# Design review: a nanobody against an AsnC-family transcriptional regulator from Lentibacter

This site asks a binder to solve two problems at once. A helix offers greasy leucines that want dry, well-fitted partners, while the loop and strand beside it carry acidic side chains, a histidine and exposed backbone that want charge or hydrogen bonds. A side chain suited to one patch can easily be wrong for its neighbor a few atoms away. The target may be one domain of a longer protein.

Target sequence: MSDCVFVQLRCKPGTTYKVAEALLLKELHSELYSTSGEWDLLLKVYVPKGEDVGKFVNERLLDVVGIERSLTTLTFKAF

Starting nanobody sequence: DVQLQASGGGSVQAGGSLRLSCVASQNLSINTVMGWYRQVPGSQRERVALIERETKDYAGSVEGRFTISRDNAKNSIYLQMNNLKPEDSAVYYCRARGAKAYWGQGTQVTVSS

Residues are numbered sequentially along each chain shown, not by an antibody scheme. On the target, the helix supplies Tyr17, Ala20, Glu21, Leu24 and Leu25; the following loop supplies Glu27 and His29; the strand runs from Ser30 through Tyr33. In the starting nanobody, CDR1 and CDR2 cover the leucines and the strand, while Arg95 and Arg97 of CDR3 both form salt bridges with target Glu27. Every structure and every binding outcome here is computed, not measured, and may be mistaken.

1. The first mutation is L50Q, in CDR2. In the starting design, Leu50 rests against target Leu24. Once L50Q is introduced, the predicted interaction between this binder and the target weakens sharply, and the starting design stays the running best. The prediction no longer settles on a dependable placement, so no new contacts can be read. A likely reason is polarity: glutamine's amide is a poor match for a leucine surface.

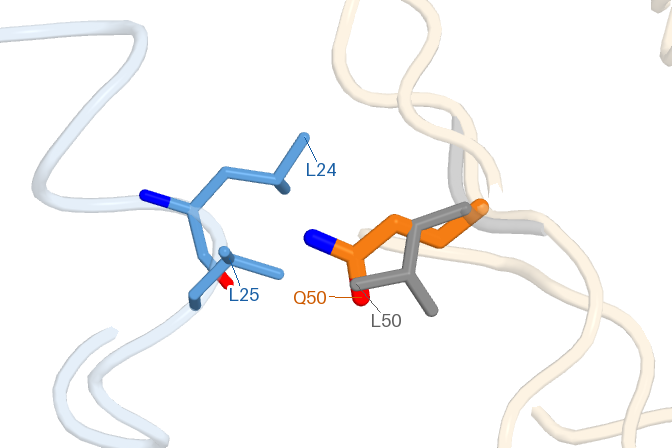
L50Q in CDR2, with target Leu24 and Leu25; the old side chain is gray, the new one orange and the target's residues blue. Only one of the repeated predictions is pictured each time, with dashes for its possible hydrogen bonds; the text goes by what most predictions agree on, which may be fewer bonds.

2. V33Y changes the middle of the CDR1 contact. Val33 sits against target Leu24, and its backbone hydrogen-bonds with the backbone of Ser30. As long as V33Y is included, the binder is predicted to underperform the running best by a wide margin, so Val33 is kept. The modelled complex is too uncertain to show what Tyr33 touches. Size is the plausible culprit, since tyrosine is far bulkier than valine.

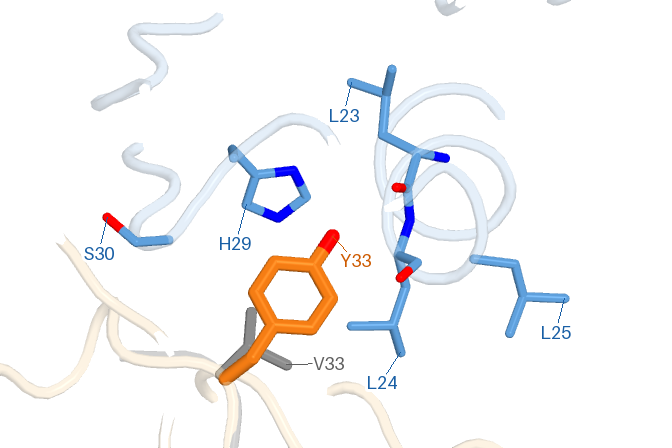
V33Y in CDR1, with target Leu23, Leu24, Leu25, His29 and Ser30.

3. D57Y falls at the far end of CDR2, where Asp57 lies against target Leu25. Variant D57Y behaves, by prediction, as a binder roughly equivalent to the running best, and it is not carried forward. Tyr57 still covers Leu25, and framework Arg47 gains a salt bridge with target Glu27. The position seems tolerant, perhaps because either side chain can keep the contact with Leu25.

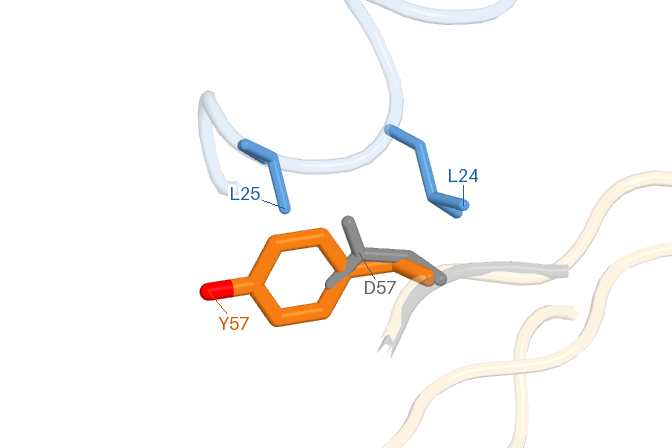
D57Y in CDR2, with target Leu24 and Leu25.

4. N31S is a small polar exchange in CDR1, where Asn31 touches target Tyr33. Once N31S is introduced, the interaction between this binder and the target is predicted to weaken plainly, though not drastically; Asn31 remains. Ser31 still reaches Tyr33 and also meets Glu31, so its own contacts do not explain the loss. Elsewhere, the binder's Thr55 lets go of target Glu21, which may contribute.

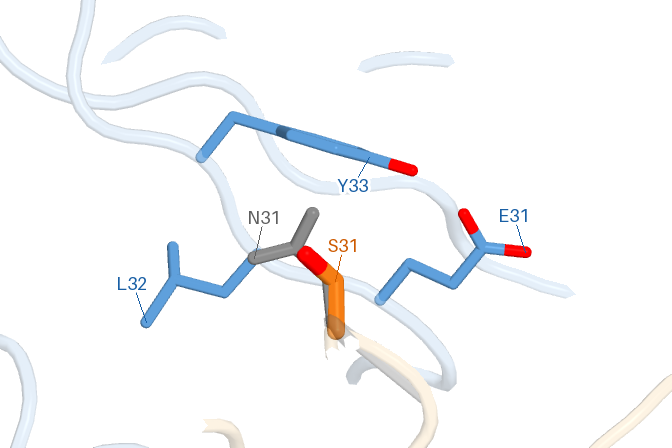
N31S in CDR1, with target Glu31, Leu32 and Tyr33.

5. This mutant pairs L50R with R95S. Leu50 covers target Leu24, and Arg95, in CDR3, holds its salt bridge with target Glu27. As long as L50R and R95S are included, the binder is expected to underperform the running best by a large margin, and neither is kept. No trustworthy pose emerges. The pair puts a charge against leucine and removes one facing an acid, either of which could hurt; the mutant cannot separate them.

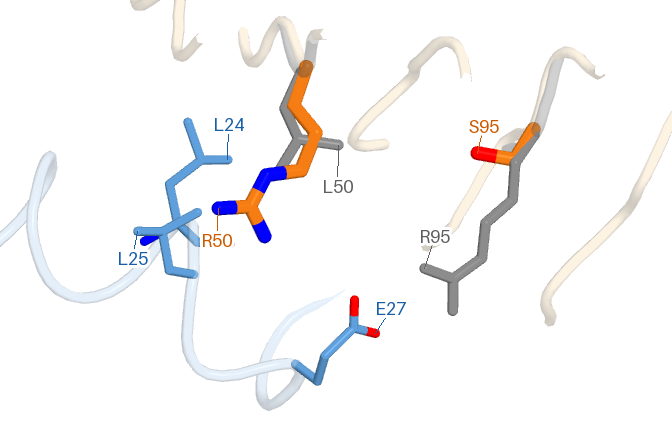
L50R and R95S, with target Leu24, Leu25 and Glu27.

6. N31S returns, now beside E52H in CDR2. Asn31 touches target Tyr33, while Glu52 hydrogen-bonds with His29 and with the backbone of Leu32, and also lies against Leu32. The variant with N31S and E52H behaves, in the predictions, as a badly compromised binder, and the running best is unchanged. The placement is again unreliable. N31S alone is predicted to cost less, so E52H probably adds to the damage; losing glutamate's negative charge beside His29 is one possible reason.

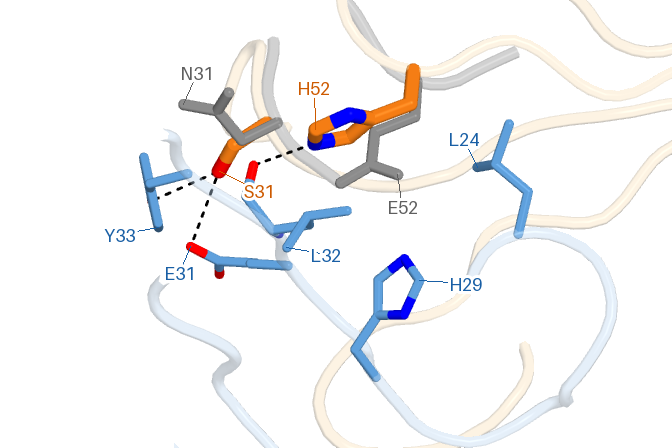
E52H and N31S, with target Leu24, His29, Glu31, Leu32 and Tyr33.

7. V33Q revisits the CDR1 position where Val33 meets target Leu24 and pairs backbone to backbone with Ser30. Once V33Q is introduced, the predicted interaction between this binder and the target weakens severely, and Val33 stays. No reliable contacts replace the old ones. Glutamine is longer than valine as well as more polar; since bulky tyrosine is also predicted to fail here, size is the simpler inference.

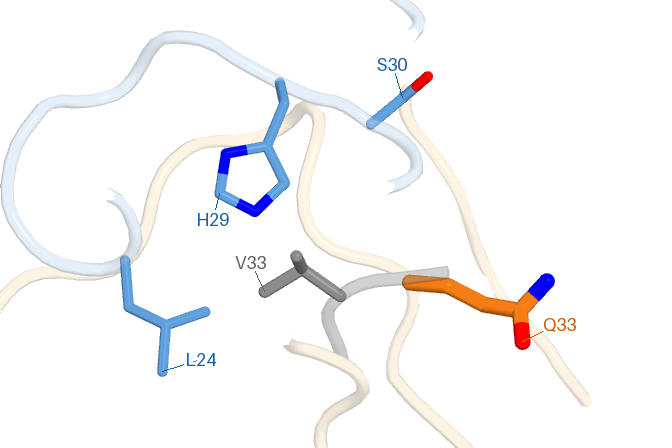
V33Q in CDR1, with target Leu24, His29 and Ser30.

8. Two CDR2 mutations come together, E52N and T55V. Glu52 bonds with target His29 and the Leu32 backbone and touches the Leu32 side chain; Thr55 lies against target Glu21. As long as E52N and T55V are included, the binder is predicted to outbind the running best, and both are carried forward. Asn52 keeps only the His29 hydrogen bond, while Val55 now spans Tyr17, Ala20 and Glu21. Valine's less polar side chain plausibly suits this face of the helix, though the pair does not reveal which mutation matters.

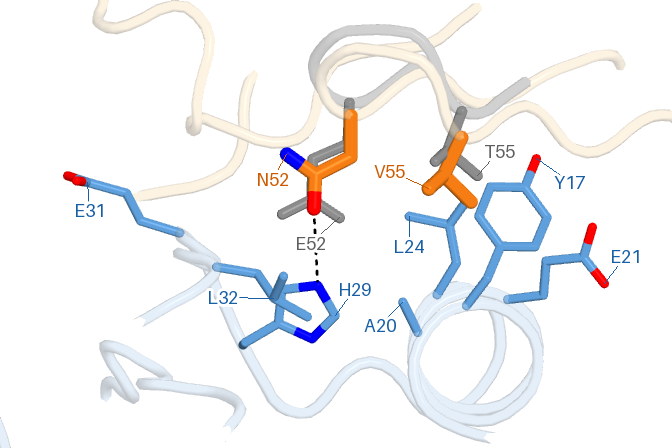
E52N and T55V in CDR2, with target Tyr17, Ala20, Glu21, Leu24, His29, Glu31 and Leu32.

9. T32R is made on that new background. Thr32, in CDR1, only grazes target Ser30 and Glu31. Variant T32R behaves as an improved binder in the predictions, and Arg32 joins Asn52 and Val55 in the running best. The arginine lies against Glu31, where its positive charge should be welcome beside an acid. This comes despite the loss of a hydrogen bond between the binder's Tyr37 and target Glu27.

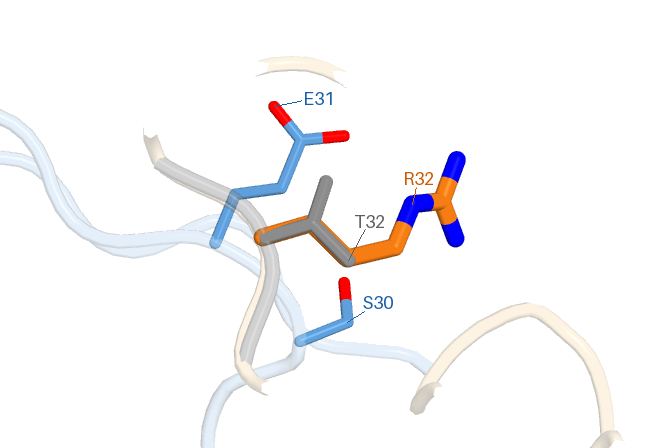
T32R in CDR1, with target Ser30 and Glu31.

10. Four mutations arrive at once: R32T, N52H, V55E and K56V. Before them, Arg32 lies against target Glu31, Asn52 bonds with His29, Val55 covers Tyr17, Ala20 and Glu21, and Lys56 lightly brushes Glu21 and Leu24. Once R32T, N52H, V55E and K56V are introduced, the interaction between this binder and the target is predicted to weaken greatly, and all four are dropped. The pose is not dependable. V55E would set one acid near another, Glu21, a likely source of repulsion, but the blame cannot be divided.

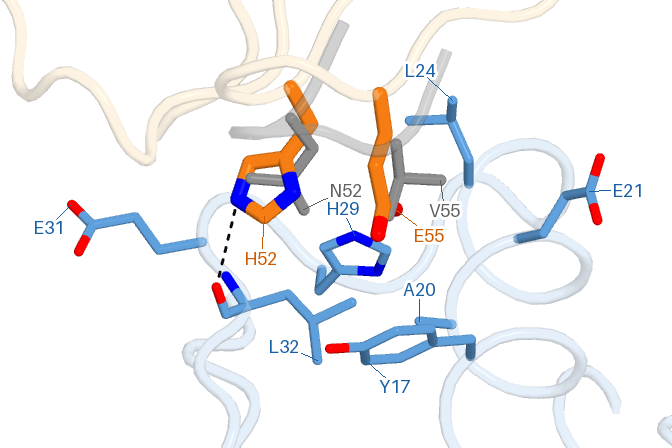
V55E and N52H in CDR2, with target Tyr17, Ala20, Glu21, Leu24, His29, Glu31 and Leu32.

11. The next mutant combines N31L, R32L, N52L and G98M. Asn31 touches target Tyr33 and pairs its backbone with that of Leu32; Arg32 lies against Glu31; Asn52 bonds with His29; Gly98, in CDR3, skims Ser30 and Tyr46. As long as N31L, R32L, N52L and G98M are included, the binder is predicted to underperform the running best heavily, so none is adopted. No firm contacts can be described. Replacing three polar side chains with greasy ones beside an acid and a histidine is a reasonable suspect, but G98M is not isolated either.

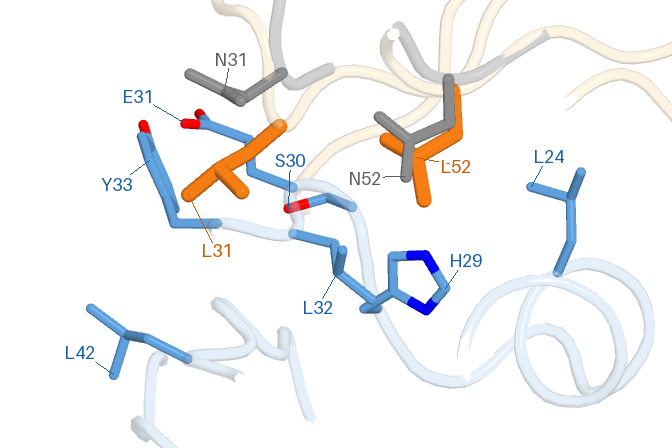
N31L and N52L, with target Leu24, His29, Ser30, Glu31, Leu32, Tyr33 and Leu42.

12. Another group of four follows: L28I, N31G, V33T and K56I. Leu28 has no steady target contact, Asn31 touches target Tyr33 and pairs with the Leu32 backbone, Val33 meets Leu24 and pairs with the Ser30 backbone, and Lys56 brushes Glu21 and Leu24. The variant with L28I, N31G, V33T and K56I behaves as a better binder by prediction, and all four are carried forward. Gly31 and Thr33 keep their backbone pairings, Thr33 adds a hydrogen bond with His29, Ile56 grazes Leu24, and Val55 now reaches Leu24 as well. Threonine is close to valine in size but brings a hydroxyl, which may help beside His29; the individual contributions remain unknown.

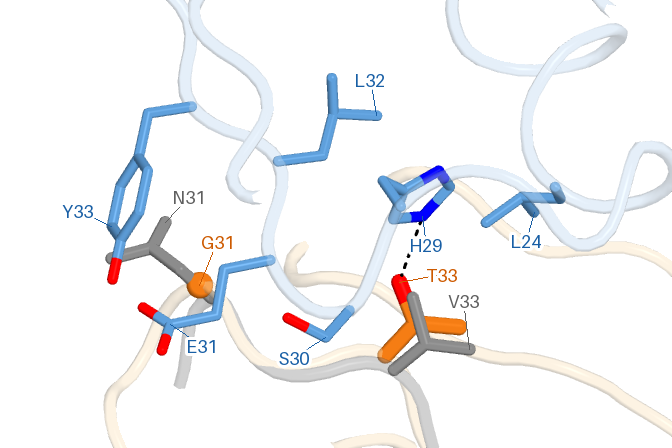
N31G and V33T in CDR1, with target Leu24, His29, Ser30, Glu31, Leu32 and Tyr33.

13. N52G and R95F are tried together. In the running best, the Asn52 side chain now hydrogen-bonds to the backbone of target Leu32, and Arg95 keeps its salt bridge with Glu27. Once N52G and R95F are introduced, the predicted interaction between this binder and the target weakens drastically, and both old residues stay. The complex has no dependable pose. Glycine has no side chain to make the Leu32 bond and phenylalanine has no charge for Glu27, so both losses are plausible causes.

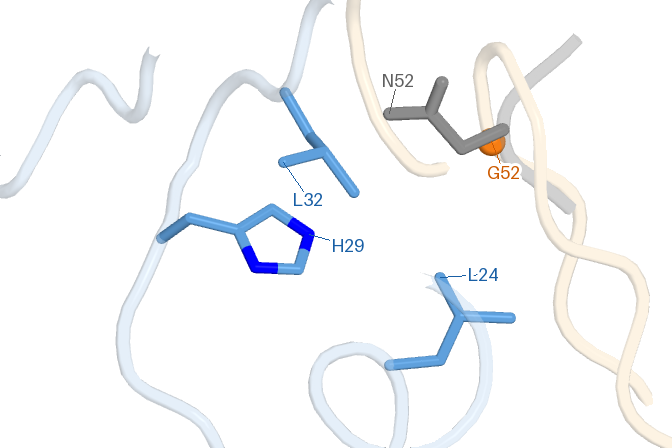
N52G in CDR2, with target Leu24, His29 and Leu32.

14. L50Y and D57H alter two CDR2 residues that lie against the target's leucines, Leu50 on Leu24 and Asp57 on Leu25. As long as L50Y and D57H are included, the binder is expected to underperform the running best, by a clear but not extreme margin; neither is kept. Tyr50 touches both Leu24 and Leu25 and hydrogen-bonds with Glu27, while His57 still meets Leu25. These contacts look at least as rich as before, so they do not explain the poorer prediction.

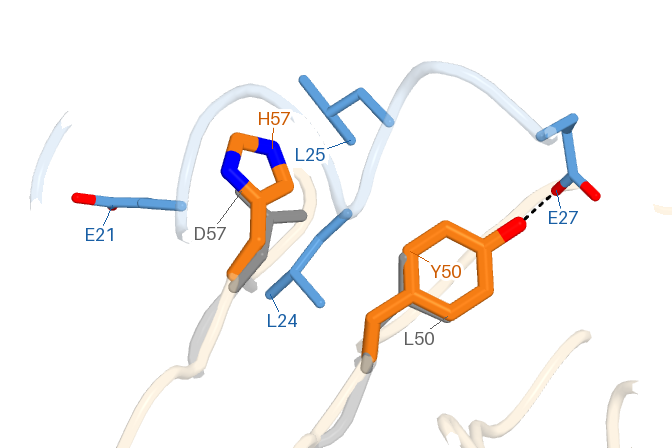
L50Y and D57H in CDR2, with target Glu21, Leu24, Leu25 and Glu27.

15. T33V comes with I56V. Thr33 bonds with target His29 and pairs with the Ser30 backbone, and Ile56 grazes Leu24. The variant with T33V and I56V behaves as a strongly compromised binder in the predictions, so Thr33 and Ile56 remain. Val33 shifts to Leu25 and Glu27, losing both hydrogen bonds, and Val56 only skims Leu25. Arg32 also leaves Glu31, and Val55 leaves Tyr17. Valine lacks the hydroxyl that could bond with His29, a possible trigger, though the change at position 56 clouds the matter.

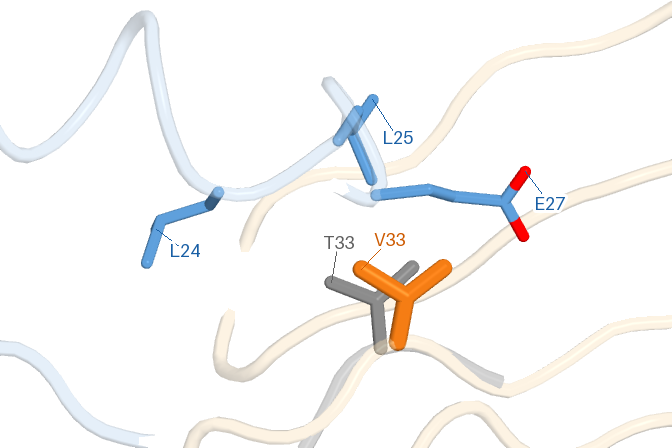
T33V in CDR1, with target Leu24, Leu25 and Glu27.

16. R32T isolates a position already seen in company. Arg32 lies against target Glu31. Once R32T is introduced, the interaction between this binder and the target is predicted to persist nearly unaltered, and Arg32 stays in the running best. Thr32 only grazes Ser30 and Glu31, but the binder's Ser29 gains a hydrogen bond with Tyr33, which may compensate. The benefit predicted for arginine on the earlier background therefore seems to depend on its surroundings.

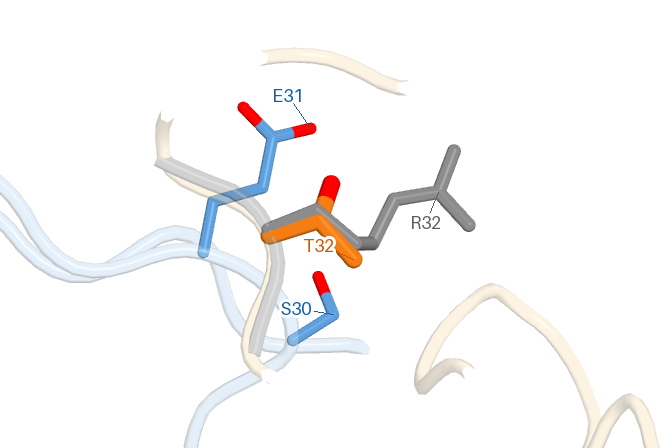
R32T in CDR1, with target Ser30 and Glu31.

17. T33W places a large aromatic ring where Thr33 bonds with target His29 and pairs with the Ser30 backbone. As long as T33W is included, the binder is predicted to underperform the running best by far, and Thr33 is retained. The modelled placement is too unsure to list contacts. Size is again the natural inference, in line with the outcomes predicted for tyrosine and glutamine here.

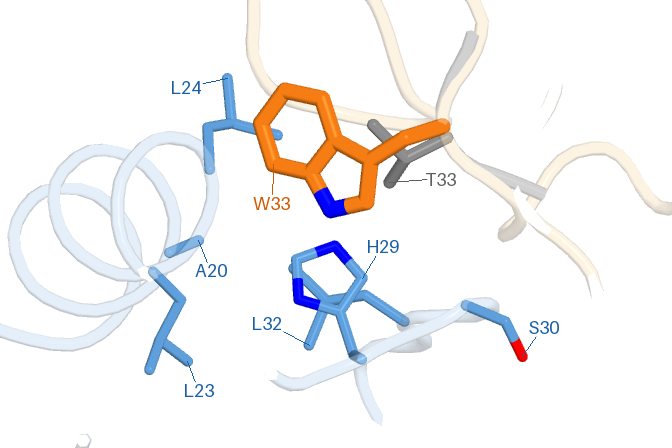
T33W in CDR1, with target Ala20, Leu23, Leu24, His29, Ser30 and Leu32.

18. G98P concerns CDR3, where Gly98 skims target Ser30 and Tyr46. Variant G98P behaves, by prediction, as a severely compromised binder, and Gly98 remains. Pro98 actually makes fuller contact with Tyr46, so contact alone does not explain the outcome. Added bulk where glycine has no side chain may disturb the fit.

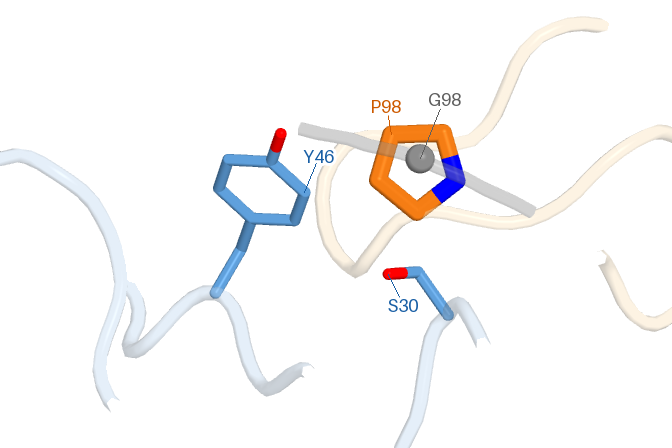
G98P in CDR3, with target Ser30 and Tyr46.

The best design overall is therefore the one reached with L28I, N31G, V33T and K56I, on top of E52N, T55V and T32R. It is predicted to bind far better than the starting nanobody, and its modelled interface is confident.

Final nanobody sequence: DVQLQASGGGSVQAGGSLRLSCVASQNISIGRTMGWYRQVPGSQRERVALINREVIDYAGSVEGRFTISRDNAKNSIYLQMNNLKPEDSAVYYCRARGAKAYWGQGTQVTVSS

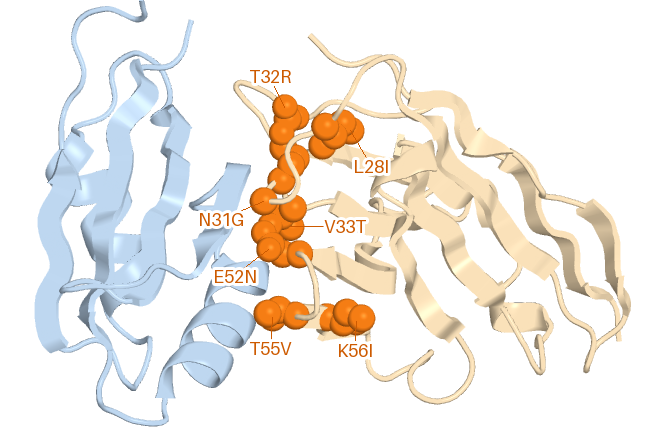
The whole final complex, with the target in pale blue, the binder in pale orange and the side chains that differ from the start as orange spheres.

What this target wants, as far as the predictions go, is a compact greasy contact on the helix framed by well-placed polar groups. At position 50 they favor leucine against target Leu24: glutamine alone is predicted to be costly, and arginine and tyrosine fare poorly in company. Position 55 appears to suit valine, which covers Tyr17, Ala20, Glu21 and Leu24, while glutamate belongs to a failed group. Position 57 is more forgiving, provided Leu25 stays covered.

Position 33 favors a small side chain. Tyrosine, glutamine and tryptophan are each predicted to be very harmful alone; threonine, with its added bond to His29, looks best in the latest background, although its evidence comes from combined changes. Position 52 seems to want a short polar side chain such as asparagine, able to bond with His29 or the Leu32 backbone; histidine, leucine and glycine all appear only in poor combinations.

Arg95 and Arg97 supply positive charge to Glu27. Keeping both is prudent, though Arg95 is only ever replaced alongside another residue and Arg97 is never tested. Arg32 can answer Glu31, but its predicted value varies with background. Glycine at position 31 works within a successful group and keeps the backbone pairing with Leu32, whereas serine in place of the original asparagine is predicted to weaken binding. Gly98 is best left alone.

The predictions therefore advise against bulk at positions 33 and 98, polar or charged replacements for Leu50, and new acids near Glu21. They also carry a caution: Tyr50 and Pro98 both make good-looking contacts in designs predicted to be worse, so a fuller contact is not by itself a reason to accept a mutation.